Reshaping a minibinder for an Asgard SCP2 domain

The starting design is a helical minibinder of 88 residues that lays its first two helices against a mostly helical patch on an SCP2 domain-containing protein from the Asgard group. All structures and binding outcomes here are computational estimates, not measurements.

The target sequence, which may be one domain of the full protein: MPSFESKEQFQEVFNKFWEKALTFPEIIEKLAKSQVVVRFDVVDPEVNFTINFRDPGPNGEIGTLTFDSDVEPEIKVWSKSETTNKFWQGKLNTTVAMARGQVKLDGSVAKALGLLSKIKPLYAVFPEILKEMELENMIL

The starting binder: GAEILESVMKFYEEFLEEVKELAEEGNFEYVEEVKGEFEELMREFLEEVAEDDDDDDDDEELLEEIEEGMEEVLERVEEYLEEGKARQ

The predicted pose of the binder on its target:
Amino acid sequence: MPSFESKEQFQEVFNKFWEKALTFPEIIEKLAKSQVVVRFDVVDPEVNFTINFRDPGPNGEIGTLTFDSDVEPEIKVWSKSETTNKFWQGKLNTTVAMARGQVKLDGSVAKALGLLSKIKPLYAVFPEILKEMELENMIL
Amino acid sequence: GAEILESVMKFYEEFLEEVKELAEEGNFEYVEEVKGEFEELMREFLEEVAEDDDDDDDDEELLEEIEEGMEEVLERVEEYLEEGKARQ
């Protein structure tokens, strides 16, 4: 099962991915209607990031991604990096993953489902980032 | 088995509690949206678990209970929507 080699590789992939995601205002505006802060705690490697749809950035930015954020999230998601890779490519049923202990969710189930319904267009974006970074071995 | 069923039933309870509140607040479009995602995920769950090649009779009973629970959740969500709209 493909997984990230390092925290630094993970961070570089997610920086590029989210930079690209922000170029789709239709998707981001729909996600921002949730008004939630989501924290992802990832292991193997250990890394975390927070996507903030609640609080505008200093210049009015919507949906900022921050590593090691101090912002209190409404939703916290735990997984291994290999599970994270599956999720962002649309290859993970989150309910199955939760039942099998591959994903742990803390927070509102309804808000998480609402985000899931709107995140799907990004599933095509993530593999493009992997390809750009010469990580084709991680494409599922 | 029994651990998976407990996890799913807890998920159903949490979802219904939250959806009931959303419907009472008049958030009908959002309730419809999360209901749709809930159904999609649970039908995929049932397909994935059923594809495990397992002759265990407990798995068949487990899937039946999960599917029946899912259908009850969907019916209950529709009831909350109707009740919420009637309050308008």

On the binder's first helix, Phe11 and Phe15 cover a largely nonpolar surface formed by target Thr95, Val109 and Leu113, while Glu18 hydrogen bonds to the segment from Ser108 to Ala110. The second helix runs from Tyr30, beside target Gly114, to Asp52, beside target Arg100, pairing glutamates with target lysines along the way. Residues numbered above 88 always belong to the target. Each design is made from the best one so far, the incumbent, and compared with it.

The first design, Y30W, is predicted to impair binding severely. Like the tyrosine, the tryptophan touches target Gly114 and hydrogen bonds to the Ala110 backbone, and it also reaches target Ser34 and Lys111. However, binder Glu33 loses its hydrogen bond to Ser117 and Phe45 leaves Ala99, suggesting that the larger ring shifts the whole helix.

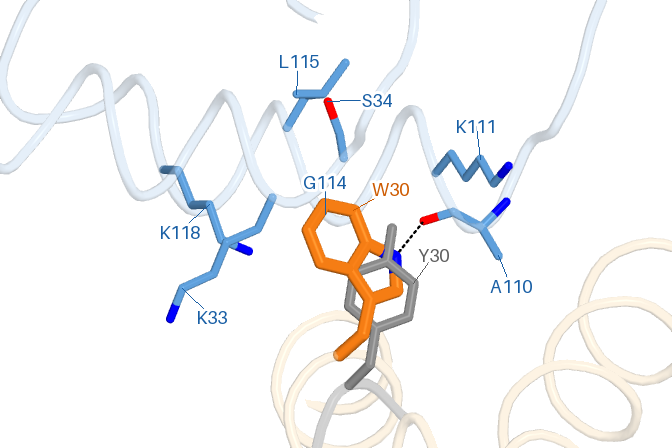
Y30W near target Ser34, Ala110, Lys111 and Gly114, with the old side chain in gray, the new one in orange and target residues in blue. The close-ups each come from a single predicted structure, whose polar contacts are dashed; the discussion ignores those that don't recur across predictions.

With I4K+F45L+D52Y, predicted affinity is much lower. Binder Phe45 spans target Thr95, Val96 and Ala99, whereas leucine reaches only Val96. Tyr52 gives up the salt bridge to Arg100, Lys4 finds no lasting partner, and Phe11 slips off Thr95. Both packing and charge pairing suffer, so no single substitution can be blamed.

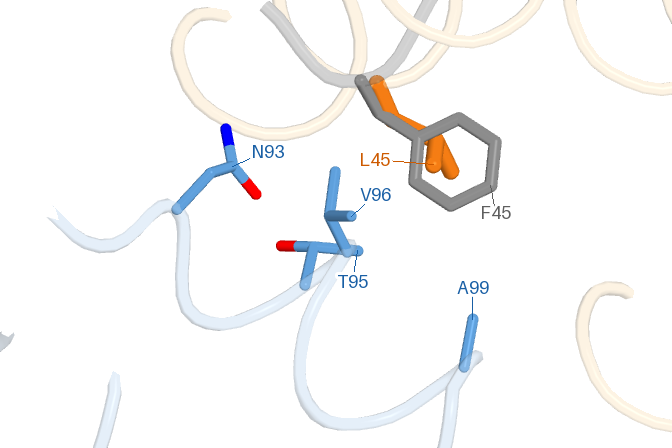
F45L beside target Thr95, Val96 and Ala99.

Y30K+F38Y+L41N, all on the second helix, is strongly disfavored by the calculation. In the incumbent, Tyr30 hydrogen bonds to target Ala110, Phe38 grazes Leu113 and the Leu41 backbone bonds to Asn93. All three replacements are more polar, which may suit this face poorly, but the binder cannot be placed reliably enough to tell.

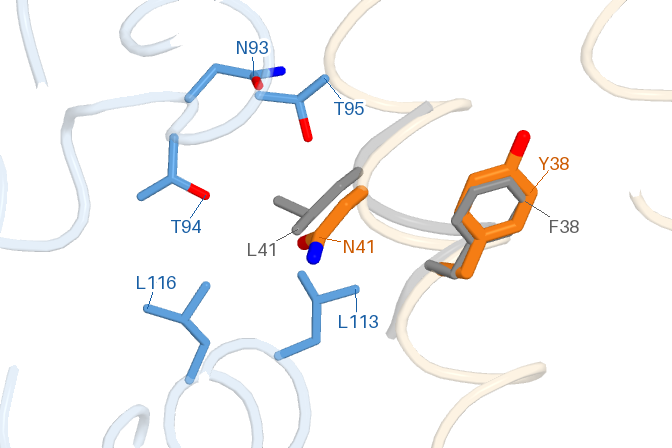
L41N and F38Y with target Asn93, Thr95, Leu113 and Leu116.

E37L is expected to reduce affinity greatly. Binder Glu37, midway along the second helix, lies against target Leu113, Leu116 and Ser117 and ends in a salt bridge with Lys120. Leucine offers nonpolar surface but no charge, and the model finds no dependable arrangement for the complex. The charged tip may help hold the helix in register.

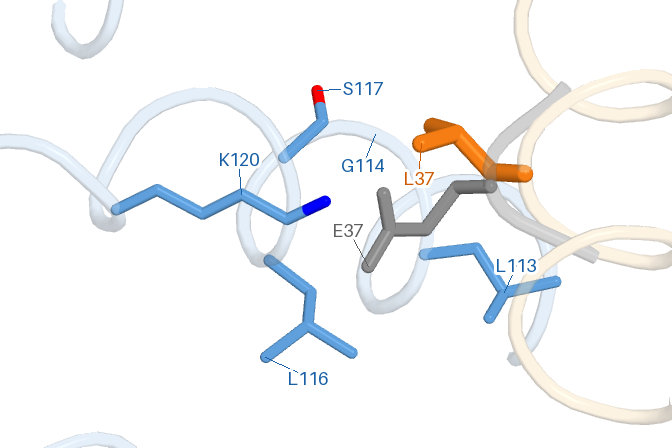
E37L among target Leu113, Leu116, Ser117 and Lys120.

For V34T, predicted binding is sharply reduced. Threonine keeps the valine's contact with target Leu113 and adds hydrogen bonds to the backbone at Ala110 and Gly114. Around it, binder Tyr30 moves its hydrogen bond from Ala110 to Lys111, Phe15 trades Val109 for Ala110, and Phe11 loses Thr95. The new bonds apparently do not repay burying a hydroxyl and disturbing its neighbors.

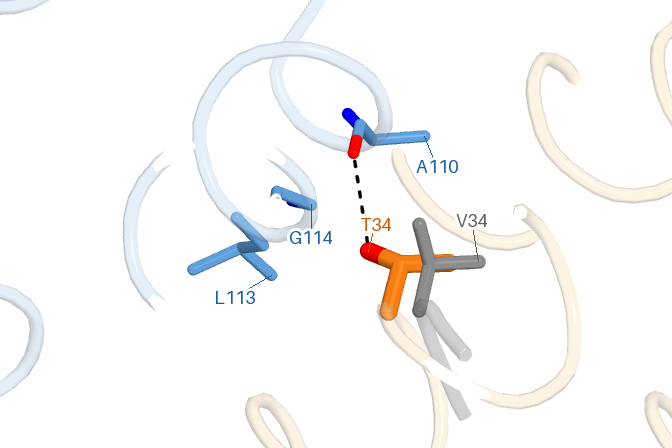
V34T next to target Ala110, Leu113 and Gly114.

F15L+V34I+F45I has a far lower predicted affinity. The original residues cover much of the target's nonpolar surface, including Val96, Val109 and Leu113, and the variant has no trustworthy placement. Since every replacement is still hydrophobic, size and shape probably matter here as well.

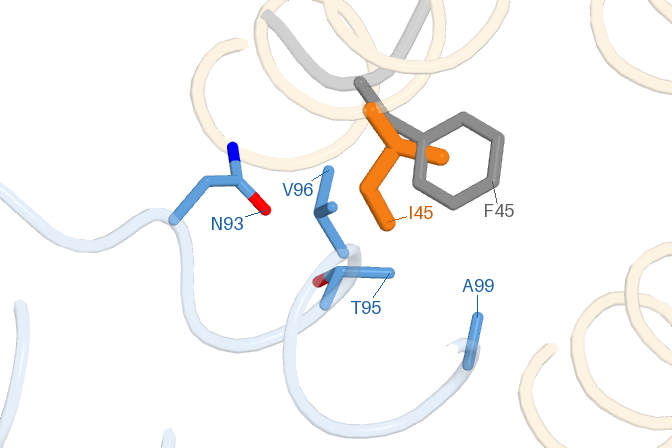
F45I, laid onto the incumbent's pose, by target Thr95, Val96 and Ala99.

L41A is predicted to impair binding, though less drastically. The backbone hydrogen bond at this binder position moves from target Asn93 to Thr95, while Phe15 picks up Ala110 and Glu18 stops packing against Val109. The leucine's bulk may help set how the second helix rests on the target.

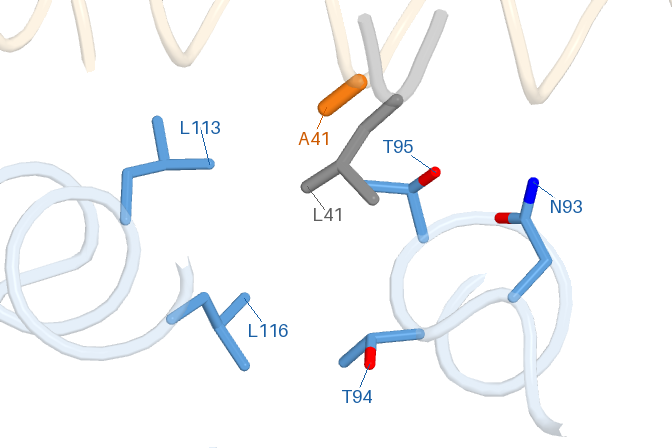
L41A with target Asn93, Thr95, Leu113 and Leu116.

The calculation heavily disfavors E18G. Binder Glu18 hydrogen bonds to target Ser108 and to the backbone of Val109 and Ala110, at the start of a helix, where exposed amide groups welcome a carboxylate. Glycine hardly reaches this site, and the hydrogen bonds from binder Tyr30 and Glu33 disappear too. The likely cause is the loss of this helix cap, though glycine may also loosen the binder's own helix.

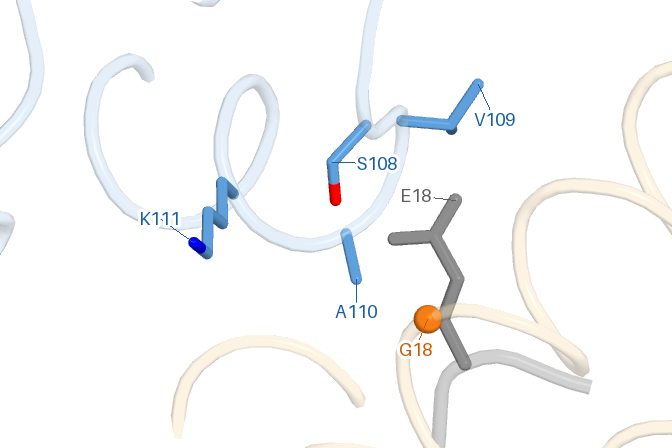
E18G opposite target Ser108, Val109 and Ala110.

F11H+Y30L+V34I brings a large drop in predicted affinity. It replaces the phenyl ring lying on target Thr95 and Val109, removes the hydroxyl available to Ala110 and enlarges the residue against Leu113. No convincing complex emerges, so these effects cannot be separated.

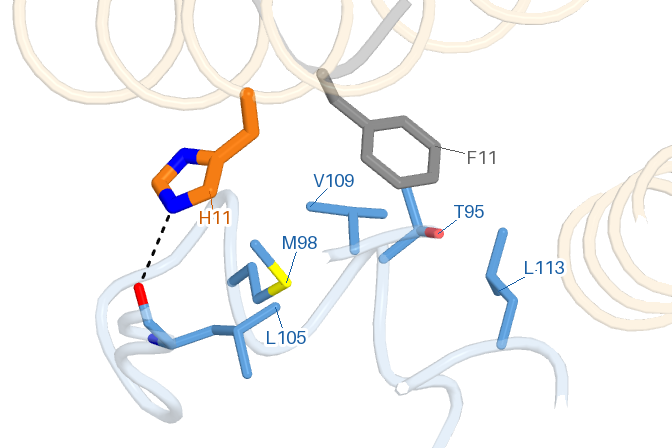
F11H near target Thr95, Met98, Val109 and Leu113.

Predicted binding is greatly reduced with F11E+E37R+F45K. Charges replace two binder rings that cover nonpolar surface, and arginine puts a positive charge where Glu37 pairs with target Lys120. Any of these could be costly, but the variant's position is too uncertain to show which.

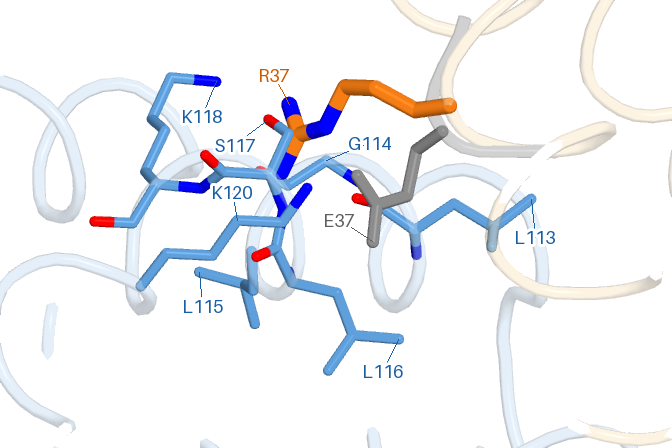
E37R, laid onto the incumbent's pose, with target Leu113, Ser117, Lys118 and Lys120.

I4L+L41Y+F45L is expected to reduce affinity by a wide margin. Binder Leu4 now rests on target Ala99, and Tyr41 hydrogen bonds to Thr95 while reaching across to Leu113 and Leu116. Against that, Leu45 gains Asn93 but misses Ala99, Phe11 loses Thr95, and Tyr30 and Glu33 lose their hydrogen bonds. The tyrosine may act as a wedge, though this combination cannot establish that.

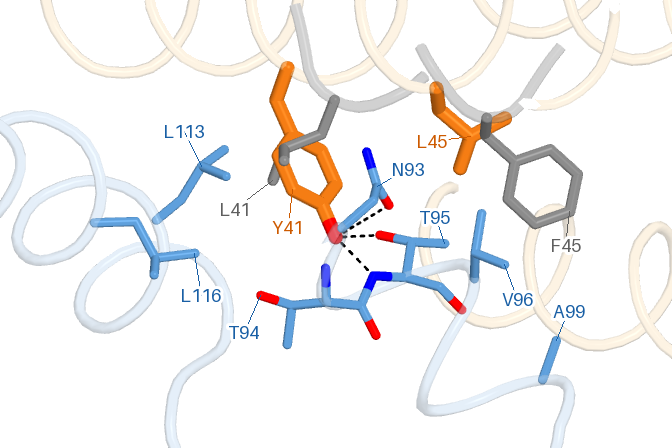
L41Y and F45L against target Asn93, Thr95, Val96, Leu113 and Leu116.

S7Q+E18M+D52N is strongly disfavored by the calculation, which leaves its placement unresolved. Binder Ser7 only brushes target Met98 and Ala99, but the other two positions have clear roles. Methionine cannot reproduce the glutamate's helix cap, and asparagine cannot form a salt bridge with Arg100. The result fits the lesson of E18G without independently proving it.

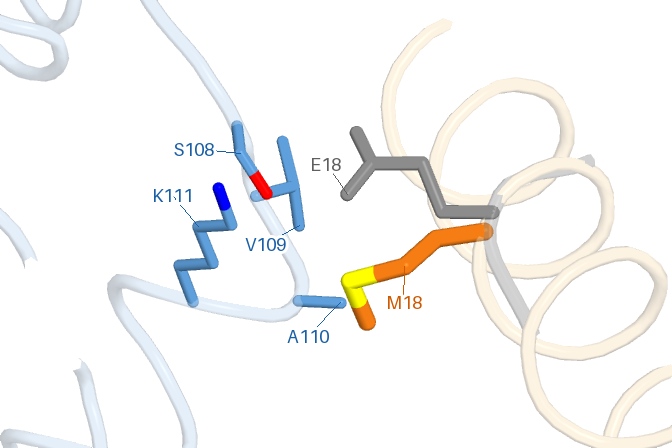
E18M, laid onto the incumbent's pose, beside target Ser108, Val109 and Ala110.

With E37V, predicted affinity is lower. Valine still touches target Leu113 and Ser117 but loses Leu116 and the Lys120 salt bridge, and binder Phe45 comes off Ala99. As with leucine, the missing charge is a plausible cause. The contacts do not explain why valine costs less.

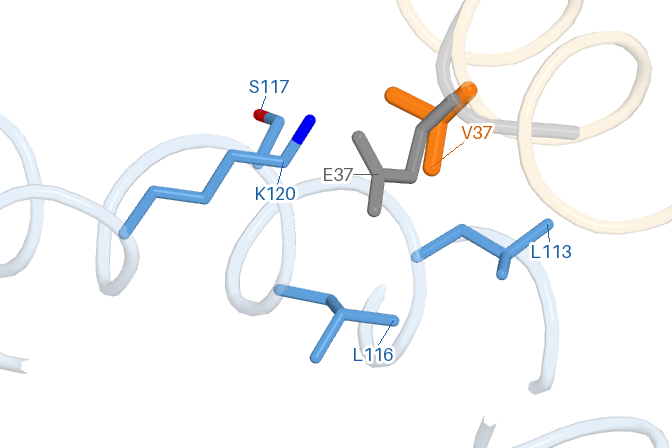
E37V with target Leu113, Leu116, Ser117 and Lys120.

V34Y+E37S+E44A is predicted to impair binding severely. A large ring replaces the compact valine on target Leu113, serine cannot supply the charge that pairs with Lys120, and alanine removes a side chain able to hydrogen bond to Asn93. Crowding and lost polar contacts are both plausible, with no reliable structure to decide between them.

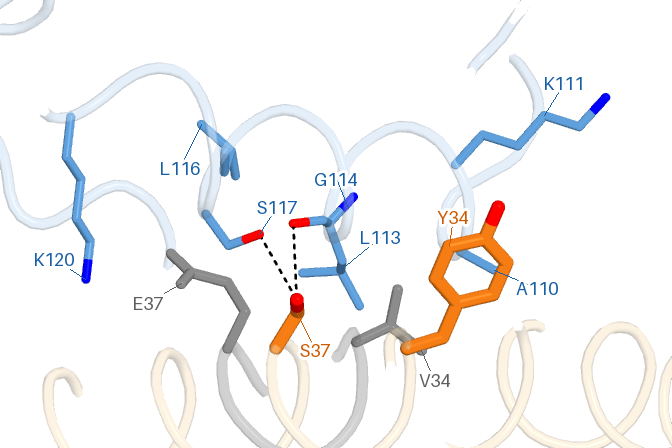
E37S and V34Y near target Ala110, Leu113, Ser117 and Lys120.

For V34W+E48Y+D52V, predicted binding is much reduced. This puts a still larger ring by target Leu113 and removes both binder acids that pair with Arg100. The binder settles into no clear orientation, so the share of each substitution is unknown.

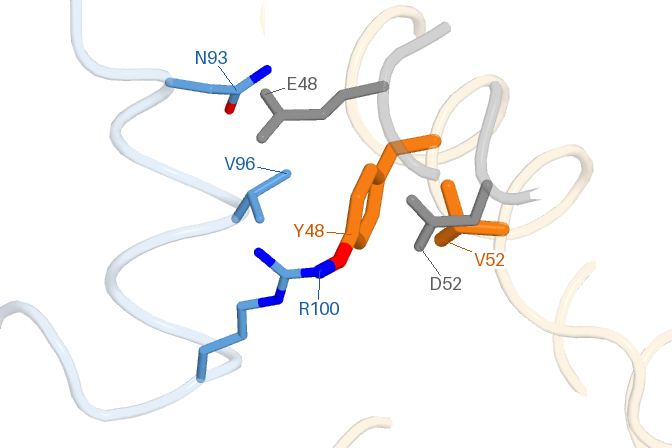
E48Y and D52V by target Asn93, Val96 and Arg100.

S7V+V8I+E48Q is predicted to improve binding. On the first helix, Ser7 scarcely meets the target and Val8 has no steady contact, whereas Val7 and Ile8 both pack against target Ala99. Gln48 keeps the contact with Val96 but gives up its salt bridge, leaving Arg100 paired with Asp52. Binder Phe11 also gains Leu113, and Leu41 gains Thr95. Better nonpolar coverage around Ala99 is a reasonable explanation, although no substitution is tested alone. All three carry forward in the new incumbent.

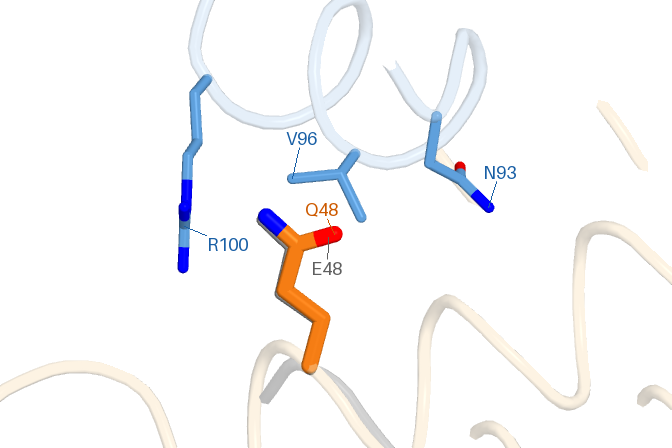
E48Q beside target Asn93, Val96 and Arg100.

Adding E14K is expected to enhance affinity. On the first helix, Glu14 only skims target Val109, while lysine lies against it and hydrogen bonds to the backbone of Gly107 in the adjoining loop. A long carbon chain ending in an amine seems well suited to a nonpolar side chain beside an accessible carbonyl. Although binder Phe11 loses its new contact with Leu113, this design becomes the incumbent.

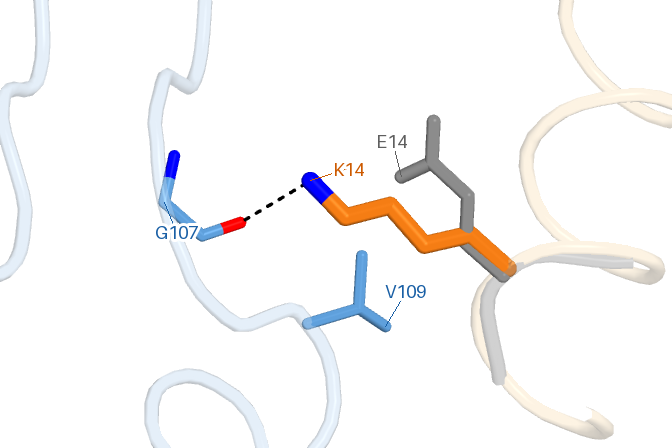
E14K with target Gly107 and Val109.

On this background, E37L gives a much lower predicted affinity. Leucine retains only target Ser117, losing Leu113, Leu116 and the salt bridge to Lys120, and binder Phe11 loses Thr95. The gains elsewhere do not appear to make the glutamate dispensable, and it stays.

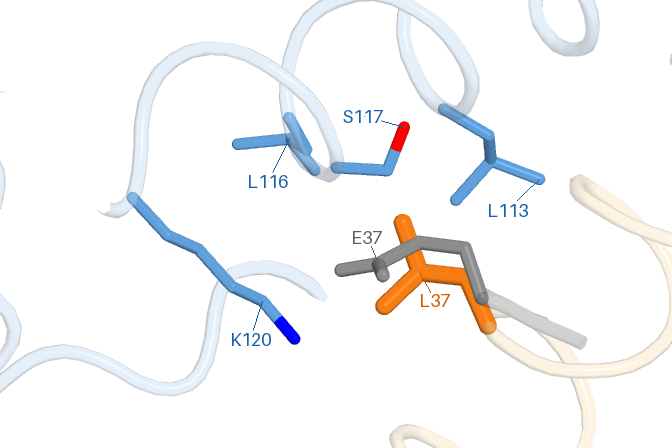
E37L alongside target Leu113, Leu116, Ser117 and Lys120.

The best design overall is S7V+V8I+E14K+E48Q, with a confidently modelled interface and predicted binding far better than that of the start.

Its sequence: GAEILEVIMKFYEKFLEEVKELAEEGNFEYVEEVKGEFEELMREFLEQVAEDDDDDDDDEELLEEIEEGMEEVLERVEEYLEEGKARQ

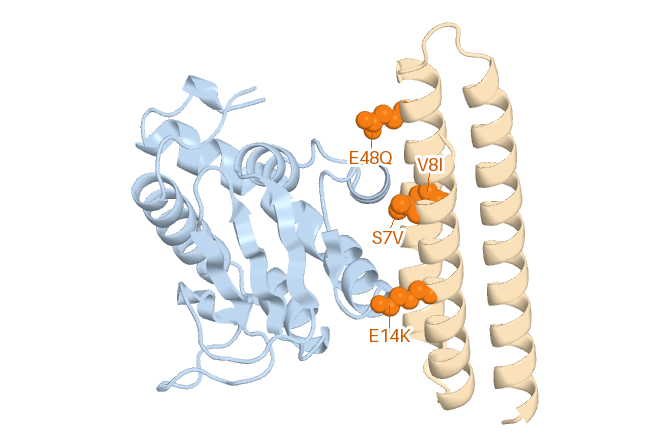
The whole final complex, with the target in pale blue, the binder in pale orange and the side chains changed by S7V+V8I+E14K+E48Q as orange spheres.

The predictions favor a binder with a closely fitted hydrophobic center. Phe11, Phe15 and Phe45 cover target Thr95, Val96, Val109 and Leu113, supported by a compact, nonpolar Val34 and by Leu41 and Met42. In the best design, branched aliphatic residues at binder positions 4, 7 and 8 extend that surface around Ala99. The evidence for these and for the phenylalanines comes only from combined substitutions.

Around that center, the calculation favors well-placed polar groups: Glu18 capping the target helix at Val109 and Ala110, Tyr30 bonding to the Ala110 backbone, Glu37 pairing with Lys120 and Lys14 reaching Gly107. Binder Glu33, Glu40 and Asp52 meet further positive charges, while position 48 can be neutral, at least alongside Val7 and Ile8. The predictions argue against removing the acids at 18 and 37, enlarging Tyr30, making position 34 polar or trimming Leu41, and against gaining local contacts at the cost of established ones elsewhere on the interface.